Target, an archaeal DUF3303 domain-containing protein: MDMTLAFLVFYKIRALSNQEKEDAKREWEDFKAKLPSDMRIIGEYEHAWGSDYNGVFILETDNMSSFLSWWPKFRDLTRWYVTETRTITCTKA

Starting antibody Fv: VH: QVQLLESGAVLARPGTSVKISCKASGFSIRGYIMHWVKQRPGQGLEWIGGNYARSSYTMYDPKFQGRVTITADTSTSTVFMELSSLRSEDTAVYYCARLSDETFDYWGQGTLVTVSS VL: DIQMTQSPSSLSASVGDRVTITCKASQDIEELSSWYQQKPEKAPKSLIYYAFFLQDGVPSRFSGSGSGTDYTLTISSLQPEDFATYYCLQEYSVPLTFGGGTKVEIK

A model of the two together, with the target as the first chain:
């Protein structure tokens, strides 16, 4: 009966200096450490070939409202270097 | 209390430059992208650009690229916008604004820049 | 660049009317749109963020809806203090772009 939602977040990033990459990685790791307890990042993947997105991460939750409150904060965190996102929302089969 | 206080109105001649400021209180500007928005008299809102003070990264609408410089000084909690080679169409109110939770939740009072021919 | 086509550009309404303002984005913006109210000689005020959510302190007669390219601000029962100009904004991608505005006037 539980409806697990999965969010496949494809992203593009601009070219970053080494210092900017370090800053972005640190900010992301700190942000991930504060995920709501009902949300999980299932995986993080970097582009290999076949698309112009730089990567994708997969986030799961049973609670849509947790994602909706989290997403604007994620956008605040990453707007300075993420140039595009595309989010595909799925139900887990 | 979050406040954004902008510098005073400016009267300028064509071809000159103006630099206006936006002083923030009640929050750290390092954690936000601070933005500037233009509004010509009787017209709509137009986004100019923003600055992420933590990395000194600045983003601009291409229409303003090359004439506008947005900077920040975290020690004084102040964001600046400098507009060069002023023309009559630059006559406008310029707002600074904070972007948070996918909205401009706090705005400065606006700075009127008047370019007289 | 993403264009936000806002309609109508103006409307006249009476206190108590239901008012609907629309914005159409030139591409899917994944509900990353917000709405602002501006009164003469004042800075804009945030009303709605993430297409649906009411900003703190905004009366419940305001609501937002939409998905993909089509977004709507609704005022369920217009009050005297609601006569103002309204703007949509897309925050999906840089450059950020506002709709052209809708002036709501008293009939």

The site spanned a helical stretch from Phe67 to Arg79, loop residues Arg14 and Trp80, a strand from Thr83 to Thr87, and a helical acidic patch of Glu20, Asp23 and Glu27. Numbering is sequential along each chain; antibody residues are marked heavy-chain or light-chain, and all others are the target's. The structures were modeled, so every binding effect is a prediction, not a measurement. Each step was compared with the template, the best design so far.

Step 1 put aspartate in place of heavy-chain Glu102, which salt-bridged Arg75 and Arg79 from CDR-H3, and asparagine in place of light-chain Tyr92, which held Arg75 and Thr85 from CDR-L3. Computed binding went down. The salt bridges and the asparagine's inherited hold on Thr85 disappeared, suggesting that the shorter side chains lacked reach.

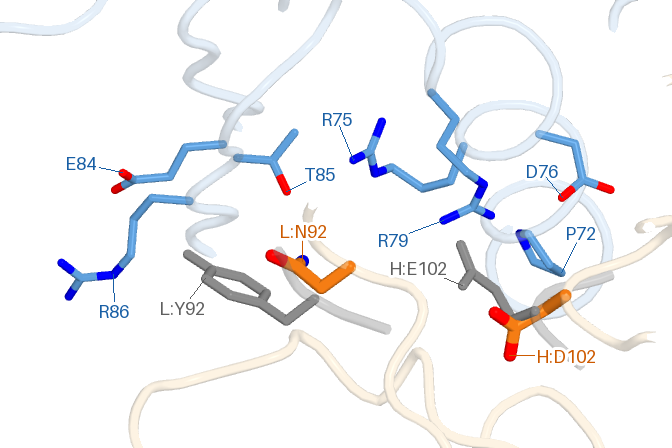
Heavy-chain Glu102 to aspartate and light-chain Tyr92 to asparagine near Arg75, Arg79 and Thr85, with old side chains gray, new ones orange and target residues blue. Each close-up shows one of several predicted models, with close polar atoms joined by dashes; only those that persist from model to model count as bonds in the text.

Step 2 tried arginine in place of heavy-chain Ile33, a CDR-H1 residue resting on Arg79 and Trp80, and asparagine in place of light-chain Ser93, which grazed Arg75 and Thr83. The predicted loss was large. The arginine paired with Asp76 and the asparagine hydrogen-bonded to Thr83's backbone, but the isoleucine's packing vanished, as did heavy-chain Arg54's bridge to Glu27. The new polar contacts apparently could not compensate.

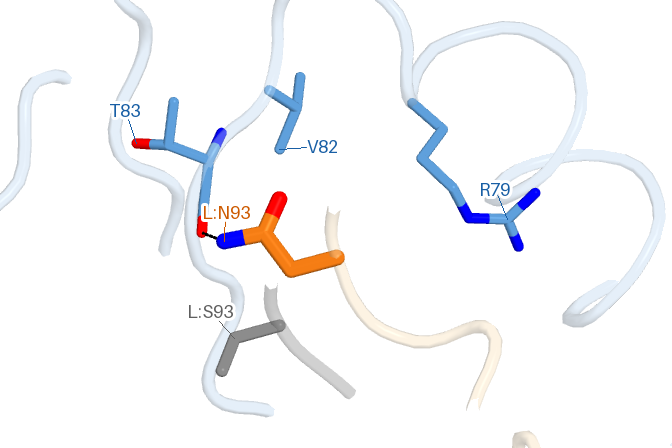
Light-chain Ser93 to asparagine, with Arg79, Val82 and Thr83.

Step 3 used leucine in place of heavy-chain Arg54, Glu27's partner in CDR-H2, and isoleucine in place of light-chain Tyr50, which lay against Leu68, Trp71 and Pro72 from CDR-L2. This was predicted to be very damaging. No reliable pose emerged, so blaming the lost charge or the lost ring would be guesswork.

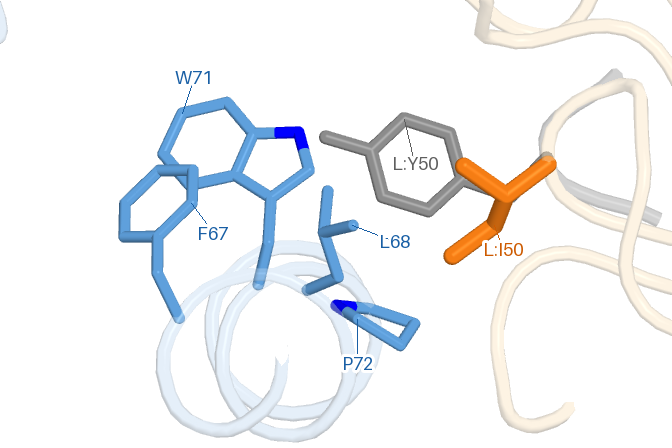
Light-chain Tyr50 to isoleucine, with Leu68, Trp71 and Pro72.

Step 4 placed tyrosine at both heavy-chain Met59, on the fringe of Arg79 and Trp80, and heavy-chain Ser100, which brushed Asp76. Computed binding fell sharply. Both rings remained only marginally in touch with the target, and the contacts did not explain the drop.

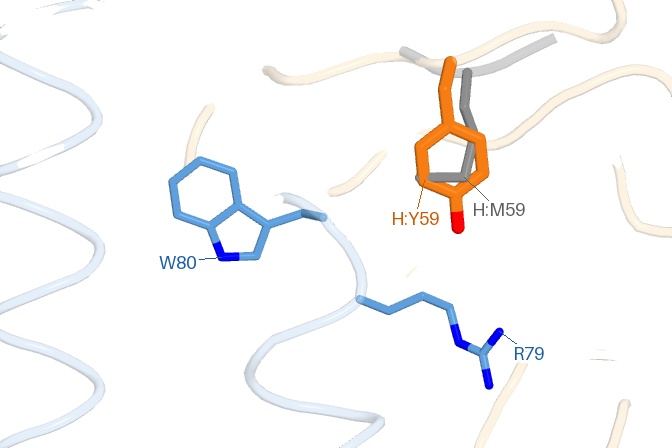
Heavy-chain Met59 to tyrosine, with Arg79 and Trp80.

In step 5, phenylalanine went in place of heavy-chain Tyr52, which hydrogen-bonded to Glu27 and leaned on Trp80, and histidine in place of light-chain Tyr92, beside Arg75 and Thr85. The pair was predicted to be harmful. Phenylalanine kept Trp80 but had no hydroxyl for Glu27, while histidine retained only the bond to Thr85's backbone. Light-chain Leu32 also left Arg75, and these losses may have added up.

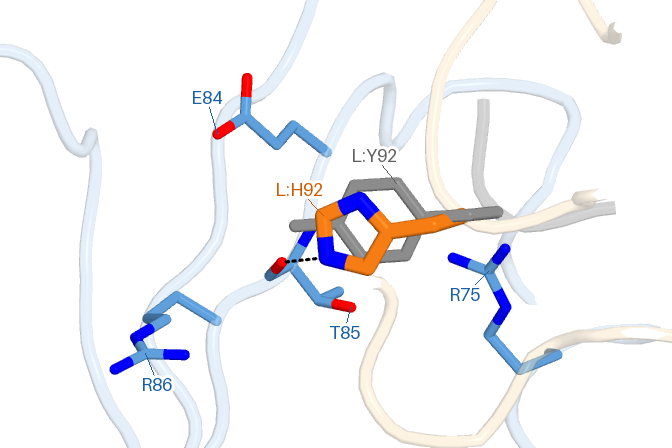
Light-chain Tyr92 to histidine, with Arg75, Glu84, Thr85 and Arg86.

Step 6 brought phenylalanine in place of heavy-chain Glu102, the partner of Arg75 and Arg79, and serine in place of light-chain Leu32, which touched Arg75 from CDR-L1. A large predicted loss followed. The ring settled against Trp71, Pro72 and Arg75, while the serine found no stable contact. Hydrophobic packing was probably a poor substitute for an acid beside these arginines.

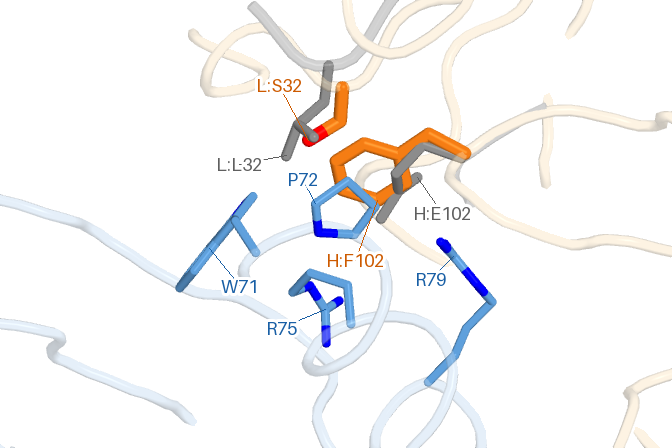
Heavy-chain Glu102 to phenylalanine and light-chain Leu32 to serine, with Trp71, Pro72, Arg75 and Arg79.

Step 7 combined glutamine in place of heavy-chain Tyr57, which lay on Arg14 and Trp80, with aspartate in place of the arginine-bridging heavy-chain Glu102. Computed binding went far down, and the complex could not be modeled with confidence. Shortening the acid may have cost its salt bridges again, though losing the ring could also have mattered.

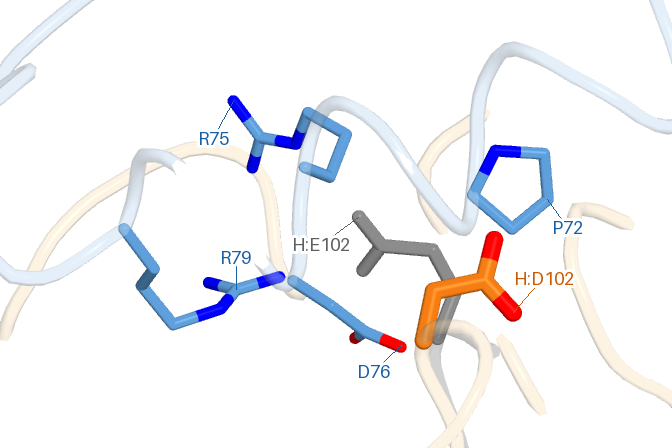
Heavy-chain Glu102 to aspartate, overlaid on the template's pose, with Arg75, Asp76 and Arg79.

Step 8 set serine in place of light-chain Glu30, which contacted Arg86 and the backbone of Thr87, and glutamine in place of light-chain Leu32, next to Arg75. These CDR-L1 mutations were predicted to be severely harmful. The pose was uncertain, but giving up an acid on this arginine-rich face was a plausible cause.

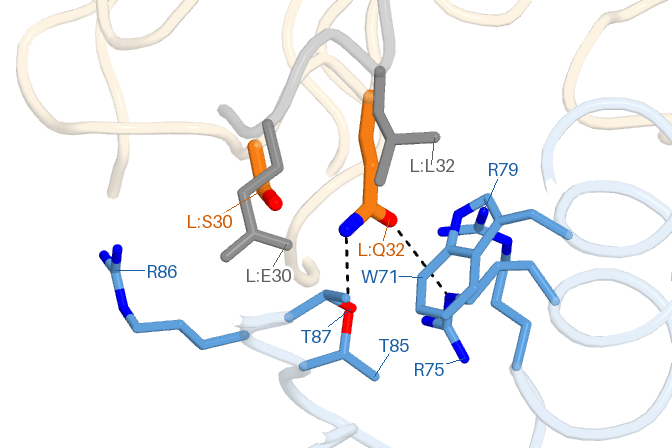
Light-chain Glu30 to serine and Leu32 to glutamine, with Arg75, Arg86 and Thr87.

Step 9 introduced tryptophan in place of heavy-chain Tyr57, against Arg14 and Trp80, and glutamate in place of the peripheral heavy-chain Met59. The result was a heavy predicted loss. Tryptophan kept the same partners, glutamate had no lasting one, and light-chain Tyr92 stopped packing on Thr85. Such modest shifts left the size of the loss unexplained.

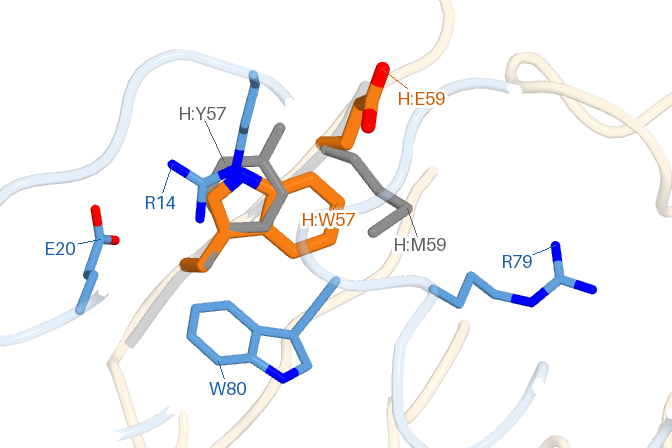
Heavy-chain Tyr57 to tryptophan and Met59 to glutamate, with Arg14, Arg79 and Trp80.

Step 10 put arginine in place of heavy-chain Ser55, which touched Trp80, and glutamate in place of light-chain Leu32, which touched Arg75. Computed binding went up, and this became the template. The arginine kept Trp80 and salt-bridged Asp23 and Glu27, despite nearby Arg26. The glutamate bridged Arg75 and Arg79 and hydrogen-bonded to Trp71. Matching charges on both patches likely outweighed losses such as heavy-chain Tyr52's bond to Glu27, though neither mutation was tested alone.

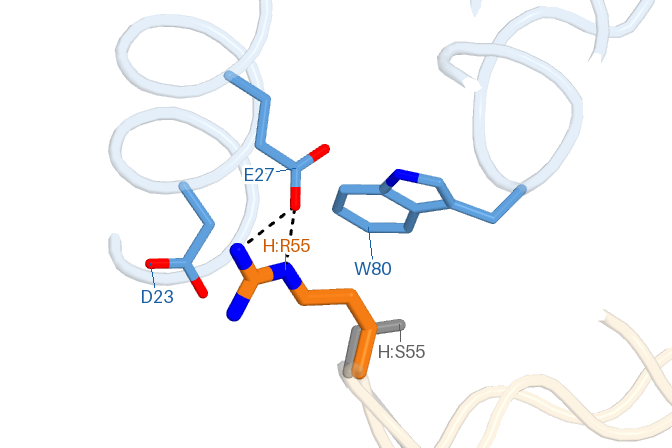
Heavy-chain Ser55 to arginine, with Asp23, Glu27 and Trp80.

Step 11 tried arginine in place of light-chain Glu31, which had no persistent contact, and histidine in place of light-chain Tyr92, now lying along Glu84 and Thr85. This was predicted to be advantageous, and both mutations joined the template. The arginine only skimmed Leu68, histidine kept just the Thr85 backbone bond, and light-chain Glu32 lost its Arg79 bridge. However, light-chain Phe52 and Phe53 gained packing on Leu68 and Ser69 respectively, so the benefit may have been indirect. The same histidine had been part of a predicted loss in step 5, so its effect evidently could not be judged apart from its companions.

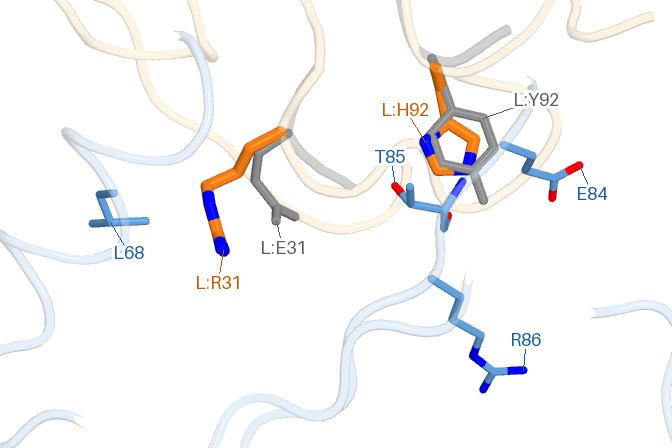
Light-chain Glu31 to arginine and Tyr92 to histidine, with Leu68, Glu84 and Thr85.

Step 12 used phenylalanine in place of heavy-chain Leu99, which rested on Arg79, and asparagine in place of light-chain Ser93, at the edge of Thr83. The pair was predicted to be tolerated, without displacing the template. The ring took over the Arg79 packing and the asparagine stayed peripheral. That pointed toward the heavy-chain Ile33 mutation as the likelier problem in step 2.

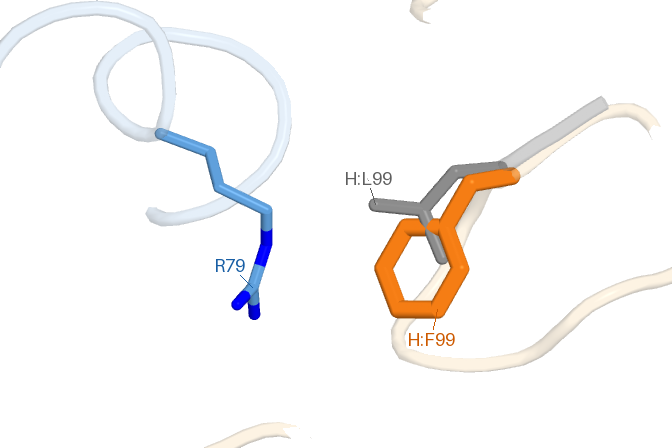
Heavy-chain Leu99 to phenylalanine, with Arg79.

Step 13 paired asparagine in place of heavy-chain Tyr52, against Trp80, with arginine in place of heavy-chain Asp101, which salt-bridged Lys73 and contacted Pro72 and Asp76. Computed binding went down. The asparagine still reached Trp80, but the arginine set a positive charge beside Lys73. That repulsion probably hurt, even with salt bridges regained elsewhere.

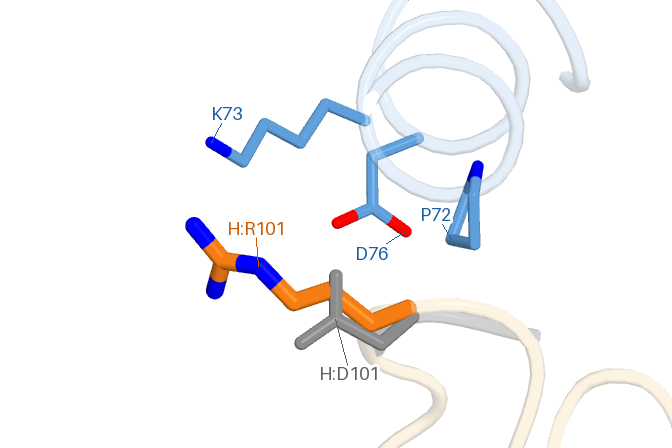
Heavy-chain Asp101 to arginine, with Pro72, Lys73 and Asp76.

In step 14, proline went in place of heavy-chain Asp101, Lys73's partner, and leucine in place of light-chain Glu30, beside Arg86 and Thr87. This was predicted to be highly damaging, and no dependable pose was found. Both acids were gone, and proline may also have disturbed the CDR-H3 backbone, which had hydrogen-bonded to Asp76.

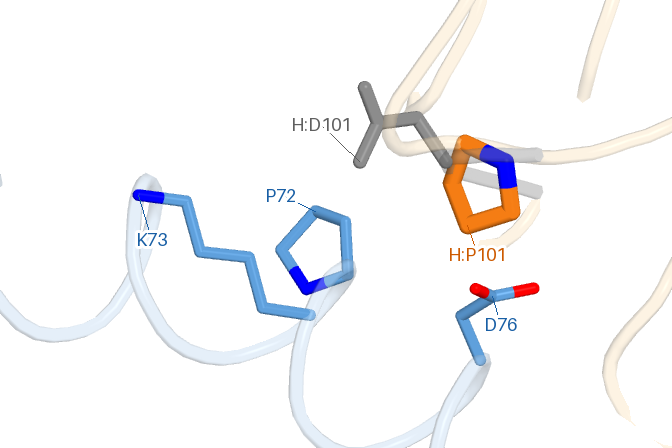
Heavy-chain Asp101 to proline, with Pro72, Lys73 and Asp76.

Step 15 placed asparagine at both light-chain Tyr50, which covered Leu68, Trp71 and Pro72, and light-chain Ser93, near Thr83. The mutations were predicted to be harmless, and the template stayed. The first asparagine kept only Pro72 and the second hardly engaged the target, suggesting that the ring was dispensable in this template.

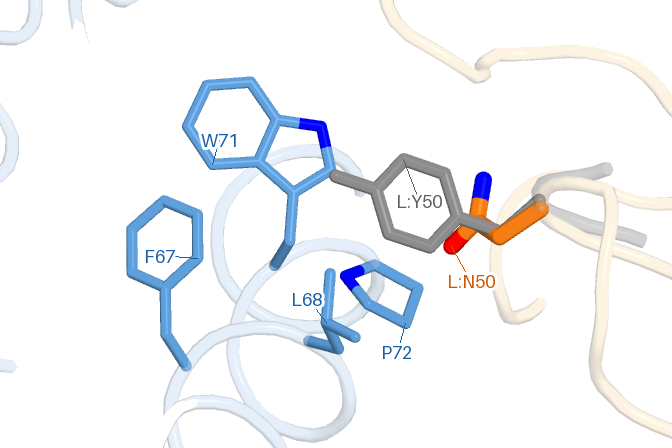
Light-chain Tyr50 to asparagine, with Leu68, Trp71 and Pro72.

Step 16 brought histidine in place of heavy-chain Arg55, which bridged Asp23 and Glu27, and tyrosine in place of light-chain Glu91, whose backbone bonded to Arg79. A predicted loss resulted. The backbone bond survived, but the histidine, probably mostly uncharged, traded the salt bridges for a hydrogen bond to Glu27. Heavy-chain Leu99 also lost Arg79, so the weaker charge pairing may not have been the whole cause.

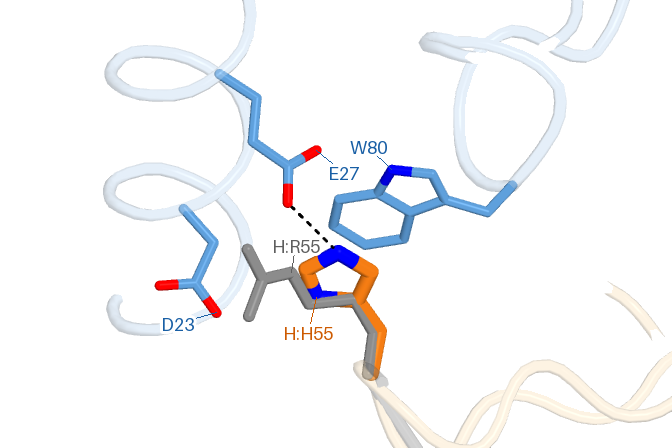
Heavy-chain Arg55 to histidine, with Asp23, Glu27 and Trp80.

Step 17 set serine in place of light-chain Glu32, which held Trp71 and Arg75, and aspartate in place of light-chain Tyr50, on Leu68, Trp71 and Pro72. Computed binding declined. Both new residues made only glancing contact. Since asparagine had been tolerated in place of that tyrosine, the missing glutamate was a likely cause, though a charge beside hydrophobic residues could also have cost something.

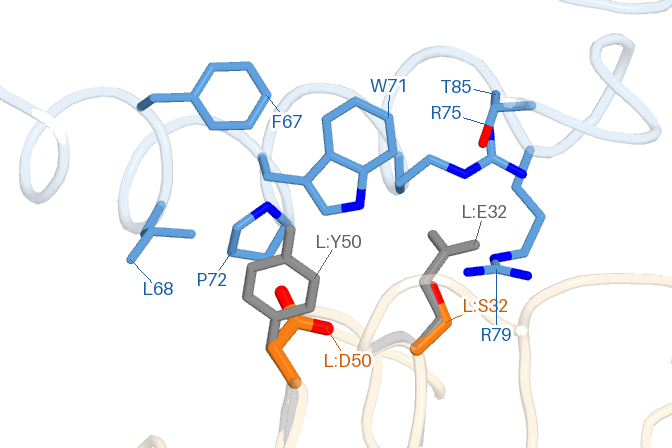
Light-chain Glu32 to serine and Tyr50 to aspartate, with Leu68, Trp71, Pro72 and Arg75.

The best design overall was the template from step 11, carrying heavy-chain Arg55 and light-chain Arg31, Glu32 and His92. Its modeled interface was confident, and it was predicted to bind far better than the starting antibody.

Final design: VH: QVQLLESGAVLARPGTSVKISCKASGFSIRGYIMHWVKQRPGQGLEWIGGNYARRSYTMYDPKFQGRVTITADTSTSTVFMELSSLRSEDTAVYYCARLSDETFDYWGQGTLVTVSS VL: DIQMTQSPSSLSASVGDRVTITCKASQDIERESSWYQQKPEKAPKSLIYYAFFLQDGVPSRFSGSGSGTDYTLTISSLQPEDFATYYCLQEHSVPLTFGGGTKVEIK

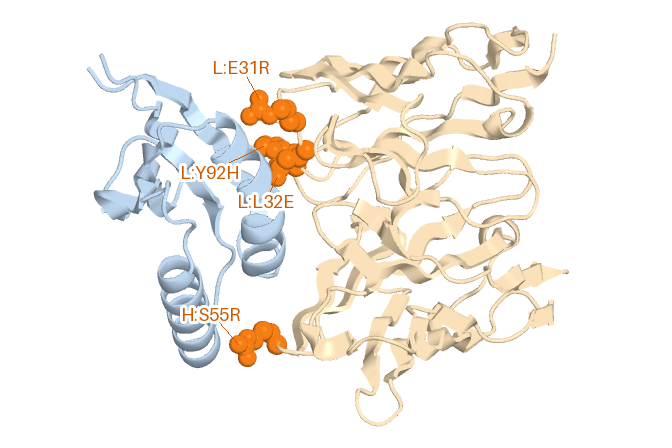
The whole final complex, with the target pale blue, the antibody pale orange and side chains that differ from the start as orange spheres.

The predictions favored matching charge patch by patch. The target's basic face was best served by acids: heavy-chain Asp101 at Lys73, heavy-chain Glu102 and light-chain Glu32 around Arg75 and Arg79, and light-chain Glu30 by Arg86 and Thr87. The acidic patch at Asp23 and Glu27 favored a long, positive side chain, heavy-chain Arg55.

Around those charges, the models favored aromatic or hydrophobic packing: heavy-chain Tyr52 and Tyr57 on Trp80, heavy-chain Ile33 and Leu99 on Arg79, and light-chain Phe52 and Phe53 on Leu68. Light-chain His92 kept a hydrogen bond to the strand at Thr85. There appeared to be room for phenylalanine at heavy-chain 99 and asparagine at light-chain 50 or 93.

With the caveat that mutations always came in pairs, the predictions argued against shortening or neutralizing the acids, putting a positive charge next to Lys73, placing arginine at heavy-chain 33, or disturbing heavy-chain Tyr57 and Met59 beside Trp80.